# Editing a nanobody against bacterial holo-[acyl-carrier-protein] synthase

The target, bacterial holo-[acyl-carrier-protein] synthase: MTDKHQPLKPGNVVAHGLDVVDMADFTRLMNEQADDFLDRYFTRGELTTADEGGNRIERLASRFAIKEAVLKALGTGWGDGIAFTDVEVVSQRTGAPTVVLHRRLVAIADEQGIVRWLVSASHTTMVAMASVIALAS

The starting nanobody, numbered sequentially along its chain: QVQLVESGGGLVQAGGSLRLSCAASGITNSILIMGWYRQAPGKERELVAGIYTYLSKTYYADSVKGRFTISRDNAKNTVYLQMNSLKPEDTAVYYCAADVNMNFPPDYWGQGTQVTVSS

This is the structural model for those sequences.
């Protein structure tokens, strides 16, 4: 069938990921875990940045959601050779988040042609949410 | 140290259902994620579903989404995998796994339980 409708494609969108985190659950996690458990979820840079501003729990929940959304967009899930800290959320000069990938995730993103990420996150008292878009050049 | 014991596998016809259970014992407060992997003959092991032990969050492989449901009994450190609308391609050994460091593959594994779906 060569007559299927072919709409204009986005020139550089490769993938999308979305994640939602329950704030009551996340607050309980933050209150009940020793600080050394947090290193399993977050890089030291992420923890340091969260300590420098207000709303530490909300900021970390948003970063957790971003990490999950990126892994969903890459399609790797919890695959061999991947750590949750291989997705690192960093703040741009504007305060807006972006991501840096590490280790095997660099190769995985390169294989998919991904060169850039758009990241948006927001929260209420009930949920933190993140949306990410992976872009080619 | 963590020990994982699976149960609930068996033979079922296509379209049928099974429920797998995995009970964790030992130093279970160190577990951050519990989940199910499967391995069919001649294929690599793949993650099927996972659940955070401290959060109300789950993960499903695309191939099982909408058909399988993972759940956890908080009091018993037991996770369940409800498998509905089973297909022959779901035939595999299913392994329970537990992770303590958010660095994969998981640290602890059960011995596996066979699920066979006949056409």
């Amino acid at each position: 069938m060569t007559d299927k409708h072919q709409p204009l494609k986005p020139g550089n969108v490769v993938a999308h990921g979305l994640d939602v985190v329950d704030m009551a659950d996340f607050t309980r996690l933050m209150n009940e875990q020793a600080d050394d458990f947090l290193d399993r979820y977050f890089t030291r840079g992420e923890l340091t940045t969260a300590d420098e501003g207000g709303n530490r729990i909300e900021r970390l929940a948003s970063r957790f959601a971003i990490k999950e959304a990126v892994l969903k967009a890459l399609g790797t899930g919890w695959g061999d050779g991947i750590a949750f800290t291989d997705v690192e959320v960093v703040s741009q000069r504007t305060g807006a988040p972006t991501v840096v990938l590490h280790r095997r995730l660099v190769a995985i993103a390169d294989e998919q042609g991904i060169v850039r990420w758009l990241v948006s996150a927001s929260h209420t008292t009930m949920v933190a949410m993140a949306s990410v878009i992976a872009l080619a050049s | 140290q963590v020990q994982l014991v699976e149960s609930g596998g068996g033979l079922v016809q296509a379209g049928g259902s099974l429920r797998l259970s995995c009970a964790a014992s030992g130093i279970t407060n160190s577990i951050l994620i519990m989940g199910w992997y499967r391995q069919a003959p001649g294929k690599e092991r793949e993650l099927v579903a996972g659940i955070y032990t401290y959060l109300s969050k789950t993960y499903y492989a695309d191939s099982v989404k909408g058909r399988f449901t993972i759940s956890r009994d908080n009091a018993k450190n037991t996770v369940y995998l409800q498998m509905n609308s089973l297909k022959p391609e779901d035939t595999a050994v299913y392994y329970c796994a537990a992770d303590v460091n958010m660095n994969f593959p998981p640290d602890y594994w059960g011995q596996g339980t066979q699920v066979t779906v006949s056409s």

All structures and effects on binding described here were computed predictions, not measurements.

## L32F + I51V + N103D

This variant was a better predicted binder than the starting nanobody. In CDR1, Leu32 had rested against target Arg40 and Tyr41, whereas Phe32 lay against target Leu29, Gln33, Asp36 and Phe37. A broad aromatic ring plausibly suited that partly hydrophobic, helical surface. Val51 in CDR2 only grazed target Trp78, as isoleucine had, and Asp103 in CDR3 kept asparagine's contact with target Ala83. No edit could be credited alone, and all three entered the working design.

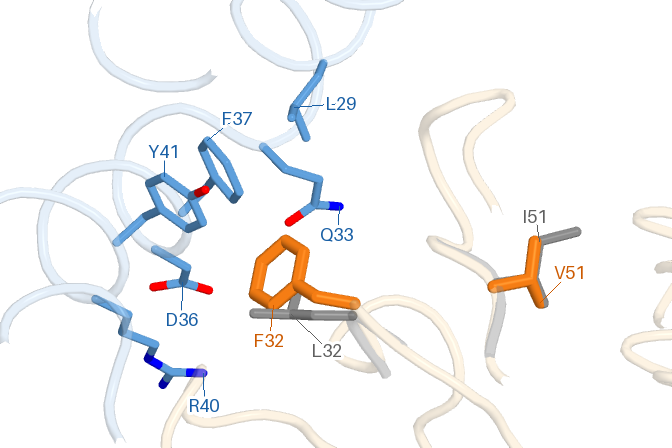
Binder edits L32F and I51V, with old side chains in gray, new ones in orange and target residues, including Leu29, Phe37, Arg40 and Tyr41, in blue. Here and below, any dashes link polar atoms that lie close in one sampled model; the text counts only contacts that most of the models share.

## Y54P + D103A + F104M

Predicted affinity decreased sharply, and the variant was dropped. No reliable pose emerged, leaving only the old contacts as clues. Binder Tyr54 had touched target Leu29 and hydrogen-bonded to Gln33, while binder Asp103 had met target Ala83. The ring of Phe104 in CDR3 had lain against target Trp78 and Phe84. Losing either aromatic side chain, or constraining CDR2 with proline, could have been responsible.

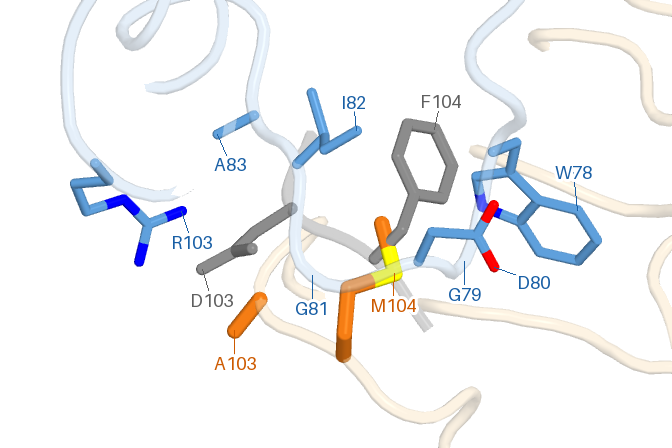
Binder edits F104M and D103A beside the target stretch from Trp78 to Ala83.

## F32L + Y52W

The variant ranked about level with the working design, which was retained. Leu32 kept target Gln33 and Phe37 but lost Leu29 and Asp36. In CDR2, Tyr52 had contacted target Phe64, Glu68 and Trp78, with a hydrogen bond to Glu68. Trp52 gave up that bond and settled against target Phe37, Tyr41 and Phe64. The new aromatic packing may have offset the losses.

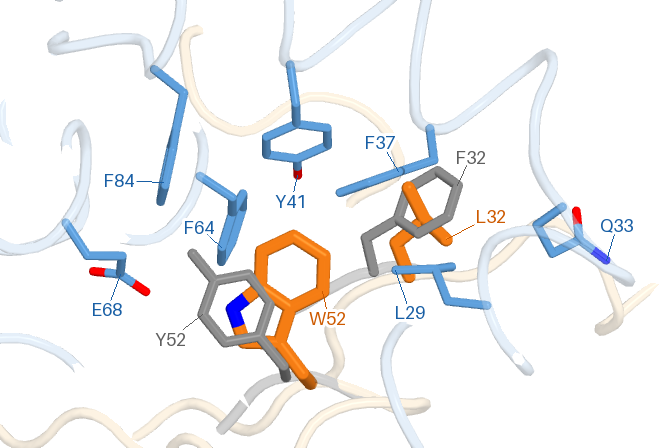
Binder edits Y52W and F32L near target Phe37, Tyr41, Phe64 and Glu68.

## F32V + F104L

This pair ranked far lower and was discarded. Smaller aliphatic side chains replaced the binder rings that had covered the target's Leu29 and Phe37 (Phe32) and its Trp78 and Phe84 (Phe104). Reduced hydrophobic coverage was a reasonable explanation, but the complex could not be modelled with confidence.

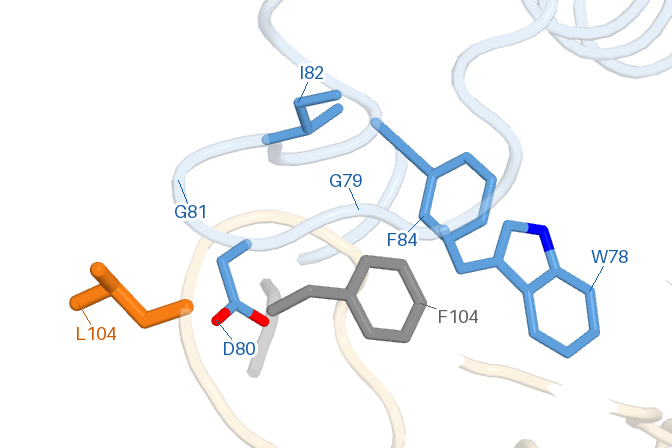
Binder edit F104L near target Trp78, Ile82 and Phe84, with the variant superimposed on the earlier design's pose.

## P105T

The variant was a much poorer predicted binder, so the working design kept its proline. Pro105 in CDR3 had leaned on target Asp80, while threonine hydrogen-bonded to the backbone of target Gly81. Farther away, binder Phe32 lost target Gln33 and Asp36, and binder Ile33 lost target Phe84. Removing proline's backbone constraint may have unsettled this particular loop sequence, though the contacts did not explain the size of the drop.

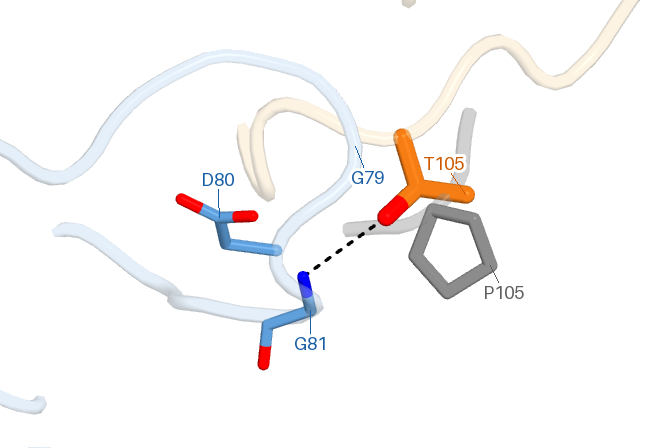
Binder edit P105T beside target Gly79, Asp80 and Gly81.

## L55E

Predicted affinity decreased steeply, and the edit was not kept. Leu55 in CDR2 had sat against target Asp25, Leu29 and Phe64. Glutamate would bring a negative charge into a largely hydrophobic site with an acidic neighbor, inviting both repulsion and a cost for shedding water. That remained an inference, since the variant had no dependable pose.

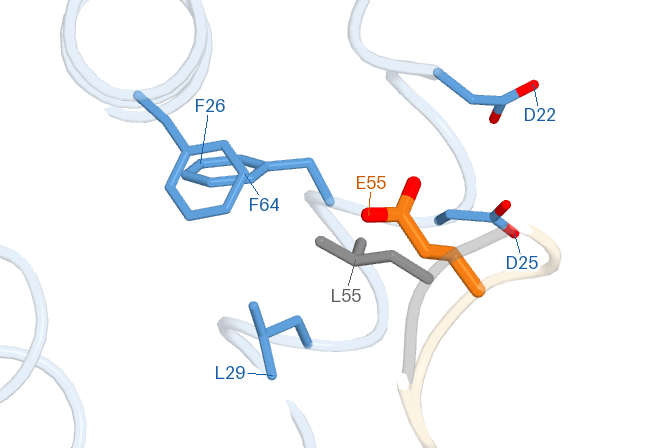
Binder edit L55E near target Asp22, Asp25, Leu29 and Phe64.

## F32L + I33P + G50S

This variant ranked far worse and was set aside, with no trustworthy model of the complex. Besides removing the Phe32 ring, it replaced CDR1's Ile33, which had contacted target Trp78 and Phe84, and enlarged CDR2's Gly50, which lay just within reach of Trp78. Because F32L had been tolerated alongside Y52W, distortion by proline or crowding by serine seemed the likelier causes.

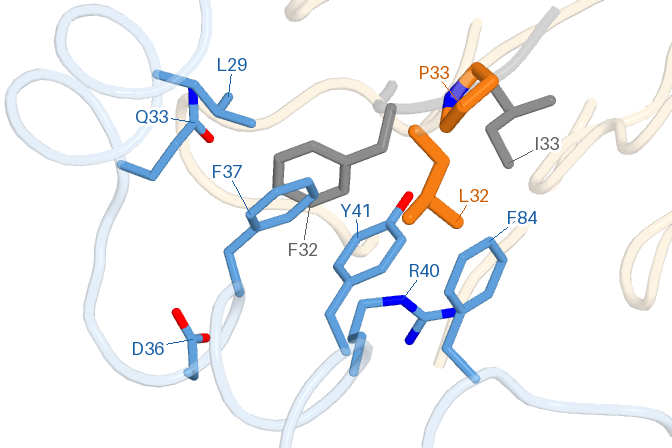
Binder edits F32L and I33P near target Leu29, Phe37, Tyr41 and Phe84.

## S30K + F32L + Y52I

The combination ranked much lower, leaving the working design unchanged. In CDR1, Ser30 had only brushed target Arg40, and Lys30 formed a salt bridge with target Asp36. However, Leu32 made only glancing contact with target Asp36 and Arg40. Ile52 still met target Phe64 and Trp78 but could not hydrogen-bond to Glu68. An exposed salt bridge apparently could not make up for losing both aromatic side chains.

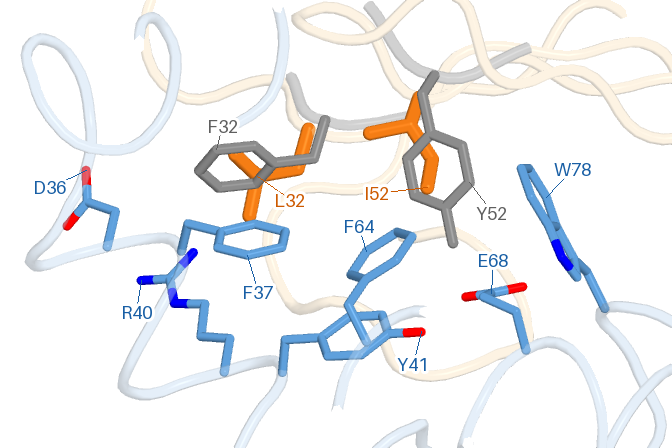
Binder edits Y52I and F32L near target Phe37, Phe64, Glu68 and Trp78.

## I33Q + G50A

These edits gave a far poorer predicted binder and were not carried forward. Glutamine put a polar amide where binder Ile33 had met target Trp78 and Phe84, and alanine added a methyl group at binder position 50, also near Trp78. No convincing pose was found. As with the earlier edits at these positions, disturbed packing around the tryptophan was plausible, but neither position was tested alone.

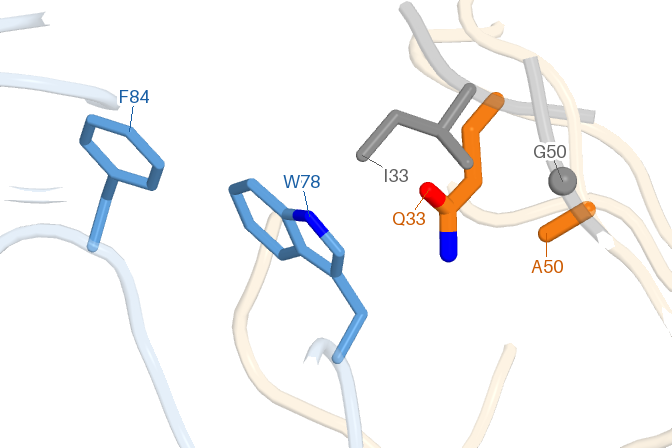
Binder edits I33Q and G50A beside target Trp78 and Phe84.

## L55F

Predicted affinity increased, and Phe55 joined the working design. The ring kept leucine's contacts with target Asp25, Leu29 and Phe64 and also reached Phe26. Nearby, binder Tyr54 gained packing against target Arg28 and Glu32 and moved its hydrogen bond from Gln33 to Glu32, while binder Ser56 stopped hydrogen-bonding to target Asp25. Taken with L55E, this single edit suggested that the site rewarded hydrophobic bulk, even at the expense of neighboring polar contacts.

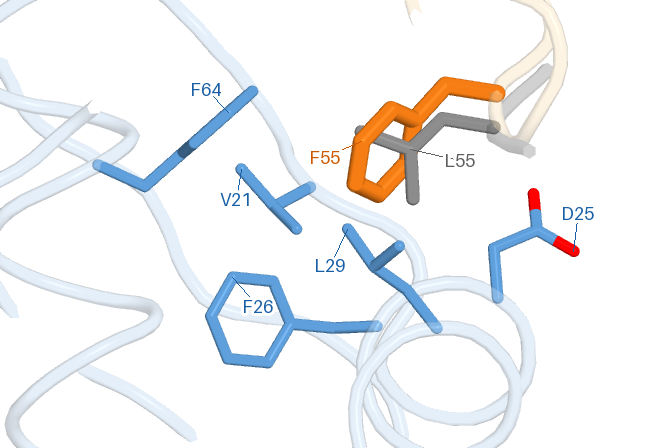
Binder edit L55F among target Asp25, Phe26, Leu29 and Phe64.

## D103A + P105T

This variant ranked higher and became the working design. Ala103 left target Ala83 and only skimmed Arg40 and Ile82, while Thr105 lay lightly against target Trp78 and Gly79 instead of proline's partner, Asp80. Elsewhere, the binder's framework residue Tyr37 gained packing on target Trp78 and a hydrogen bond to the Gly79 backbone. Binder Phe32 gained target Tyr41 but lost Gln33 and Asp36, and binder Ile33 lost target Phe84.

The benefit therefore seemed indirect, perhaps a reseating of CDR3 that let the framework meet the target loop. P105T had ranked far worse when binder Leu55 and Asp103 were present, so its effect appeared to depend on the surrounding sequence.

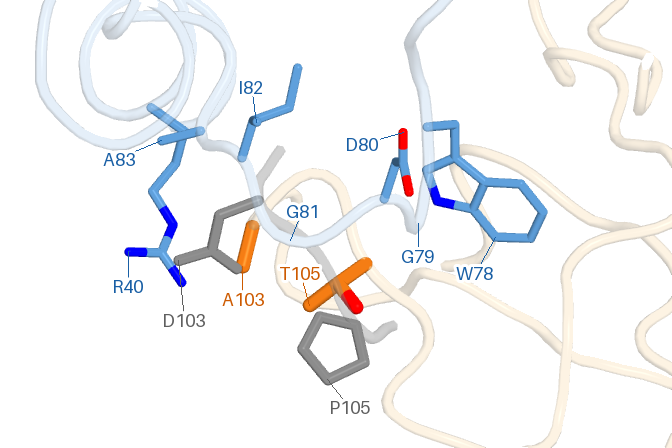
Binder edits D103A and P105T near target Arg40 and the loop from Trp78 to Ala83.

## D99N

The variant ranked far worse, and aspartate was retained. Asp99 in CDR3 had both touched and hydrogen-bonded to target Trp78, whereas asparagine made no consistent target contact. The pose shifted, and binder Tyr37 lost its hold on target Trp78 and Gly79, although binder Tyr52 exchanged target Phe64 for Trp78. A carboxylate is a stronger hydrogen-bond acceptor than an amide, which may explain why so small an edit mattered beside a tryptophan.

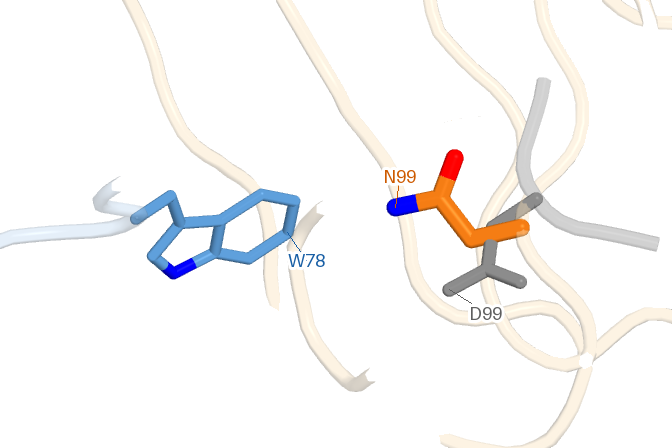
Binder edit D99N next to target Trp78.

## F32I + Y59I

Predicted affinity decreased greatly, and neither edit was adopted. Phe32 had packed against target Leu29, Phe37 and Tyr41, but Ile32 made only marginal contacts. In CDR2, Tyr59 had hydrogen-bonded to target Glu68 and covered Gly77 and Trp78, while Ile59 scarcely reached Trp78. Binder Tyr52 and Lys57 also lost target Phe64. The shorter, branched side chains probably could not span these surfaces, and isoleucine offered Glu68 no hydroxyl.

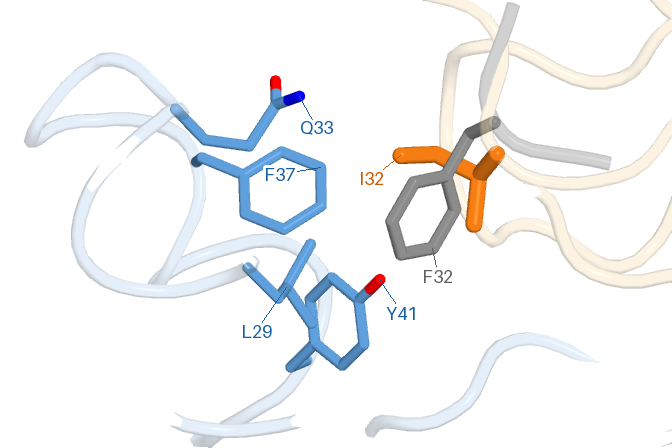
Binder edit F32I near target Leu29, Gln33, Phe37 and Tyr41.

## S56T + F104R

This variant was a poorer predicted binder and was rejected. Ser56 in CDR2 had only grazed target Asp25, and Thr56 had no stable partner. Binder Phe104 by now occupied a pocket formed by target Tyr41, Leu71, Gly77, Trp78, Ile82 and Phe84. Arginine kept the backbone hydrogen bond to target Gly79 and added one to the Ile82 backbone, but packed only against Tyr41 and Phe84. Binder Tyr37 and Asp99 also lost their hydrogen bonds to the target loop. A charged, flexible side chain seemed an incomplete substitute in this hydrophobic pocket.

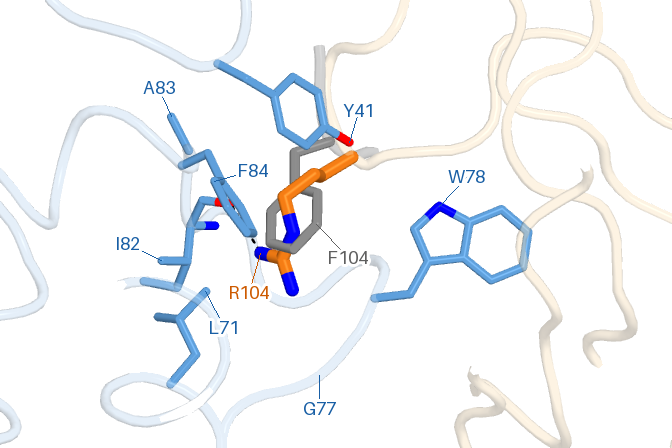
Binder edit F104R among target Tyr41, Leu71, Trp78, Ile82 and Phe84.

## Y54V + F104L

The pair ranked much lower, so the working design stood. Binder Tyr54 had stretched along target Arg28, Leu29, Glu32 and Gln33, hydrogen-bonding to all but Leu29. Val54 merely touched target Asp25 and Leu29. Leu104 kept target Trp78, Ile82 and Phe84 and the Gly79 backbone bond, but lost Tyr41, Leu71 and Gly77. Binder Phe32 also slipped from target Leu29 and Phe37 to Phe84. Hydrophobicity without the reach of a ring appeared insufficient, though the two edits could not be separated.

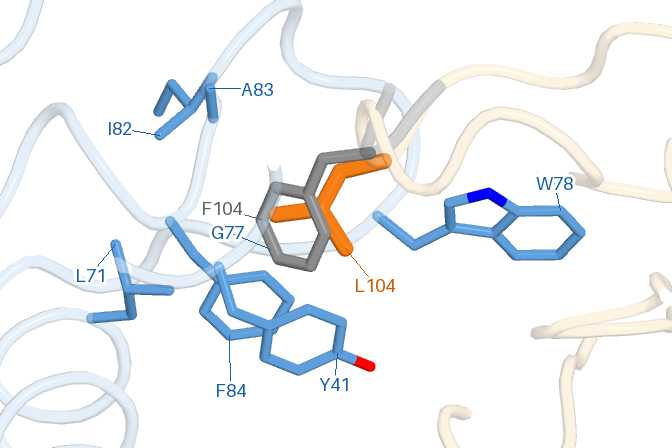
Binder edit F104L among target Tyr41, Leu71, Gly77, Trp78 and Phe84.

## I33V + K57R

Predicted affinity was essentially unchanged, and the working design was kept. Val33 preserved isoleucine's contact with target Trp78. Lys57 in CDR2 had formed a salt bridge with target Asp19, hydrogen-bonded to the Val20 backbone and touched Phe64. Arg57 paired with target Glu68 instead, close to the like charge of target Lys72. One salt bridge replaced another, consistent with an even trade.

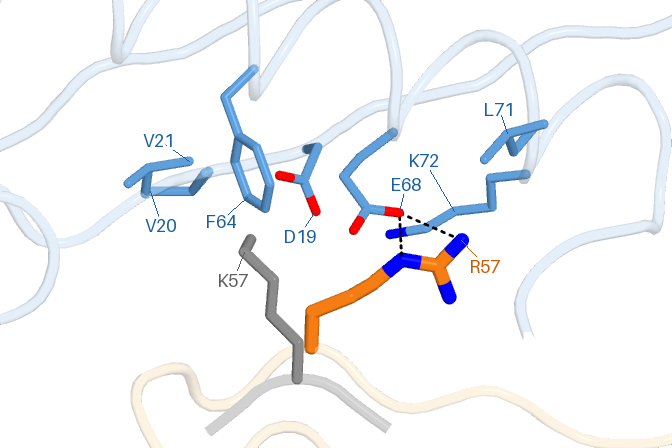
Binder edit K57R near target Asp19, Val20, Glu68 and Lys72.

## The final design and what the target wants

The best design overall carried L32F + I51V + L55F + N103A + P105T relative to the start. It was a far better predicted binder than the starting nanobody, with a confidently modelled interface.

Its sequence: QVQLVESGGGLVQAGGSLRLSCAASGITNSIFIMGWYRQAPGKERELVAGVYTYFSKTYYADSVKGRFTISRDNAKNTVYLQMNSLKPEDTAVYYCAADVNMAFTPDYWGQGTQVTVSS

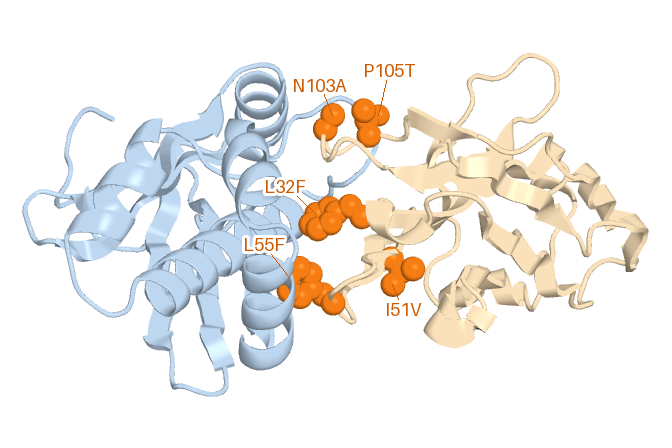
The final complex, with the target in pale blue, the binder in pale orange and side chains that differ from the start as orange spheres.

The predictions favored aromatic side chains on the target's hydrophobic patches. The clearest case was binder Phe55, against target Phe26, Leu29 and Phe64. Binder Phe32 covered target Leu29, Phe37 and Tyr41, and binder Phe104 filled the pocket bounded by target Tyr41, Leu71, Trp78, Ile82 and Phe84, though the evidence for these two came from combined edits. Tyrosines suited sites needing both packing and hydrogen bonds, with binder Tyr54 at target Glu32 and Gln33, and binder Tyr52 and Tyr59 at target Glu68.

Target Trp78 was a hub, surrounded by binder Ile33, Tyr37, Leu47, Tyr59, Asp99, Phe104 and Pro106. Here the predictions favored aspartate at binder position 99 and a branched hydrophobic residue at 33. Either lysine or arginine at binder position 57 found an acidic partner, while Ala103 and Thr105 helped as a pair in the Phe55 background.

The predictions argued against a negative charge at binder position 55 and an amide at 99. Less directly, they disfavored replacing the interface rings with smaller or charged side chains, introducing proline at 33 or 54, and enlarging Gly50. A new hydrogen bond or salt bridge generally did not repay lost aromatic packing.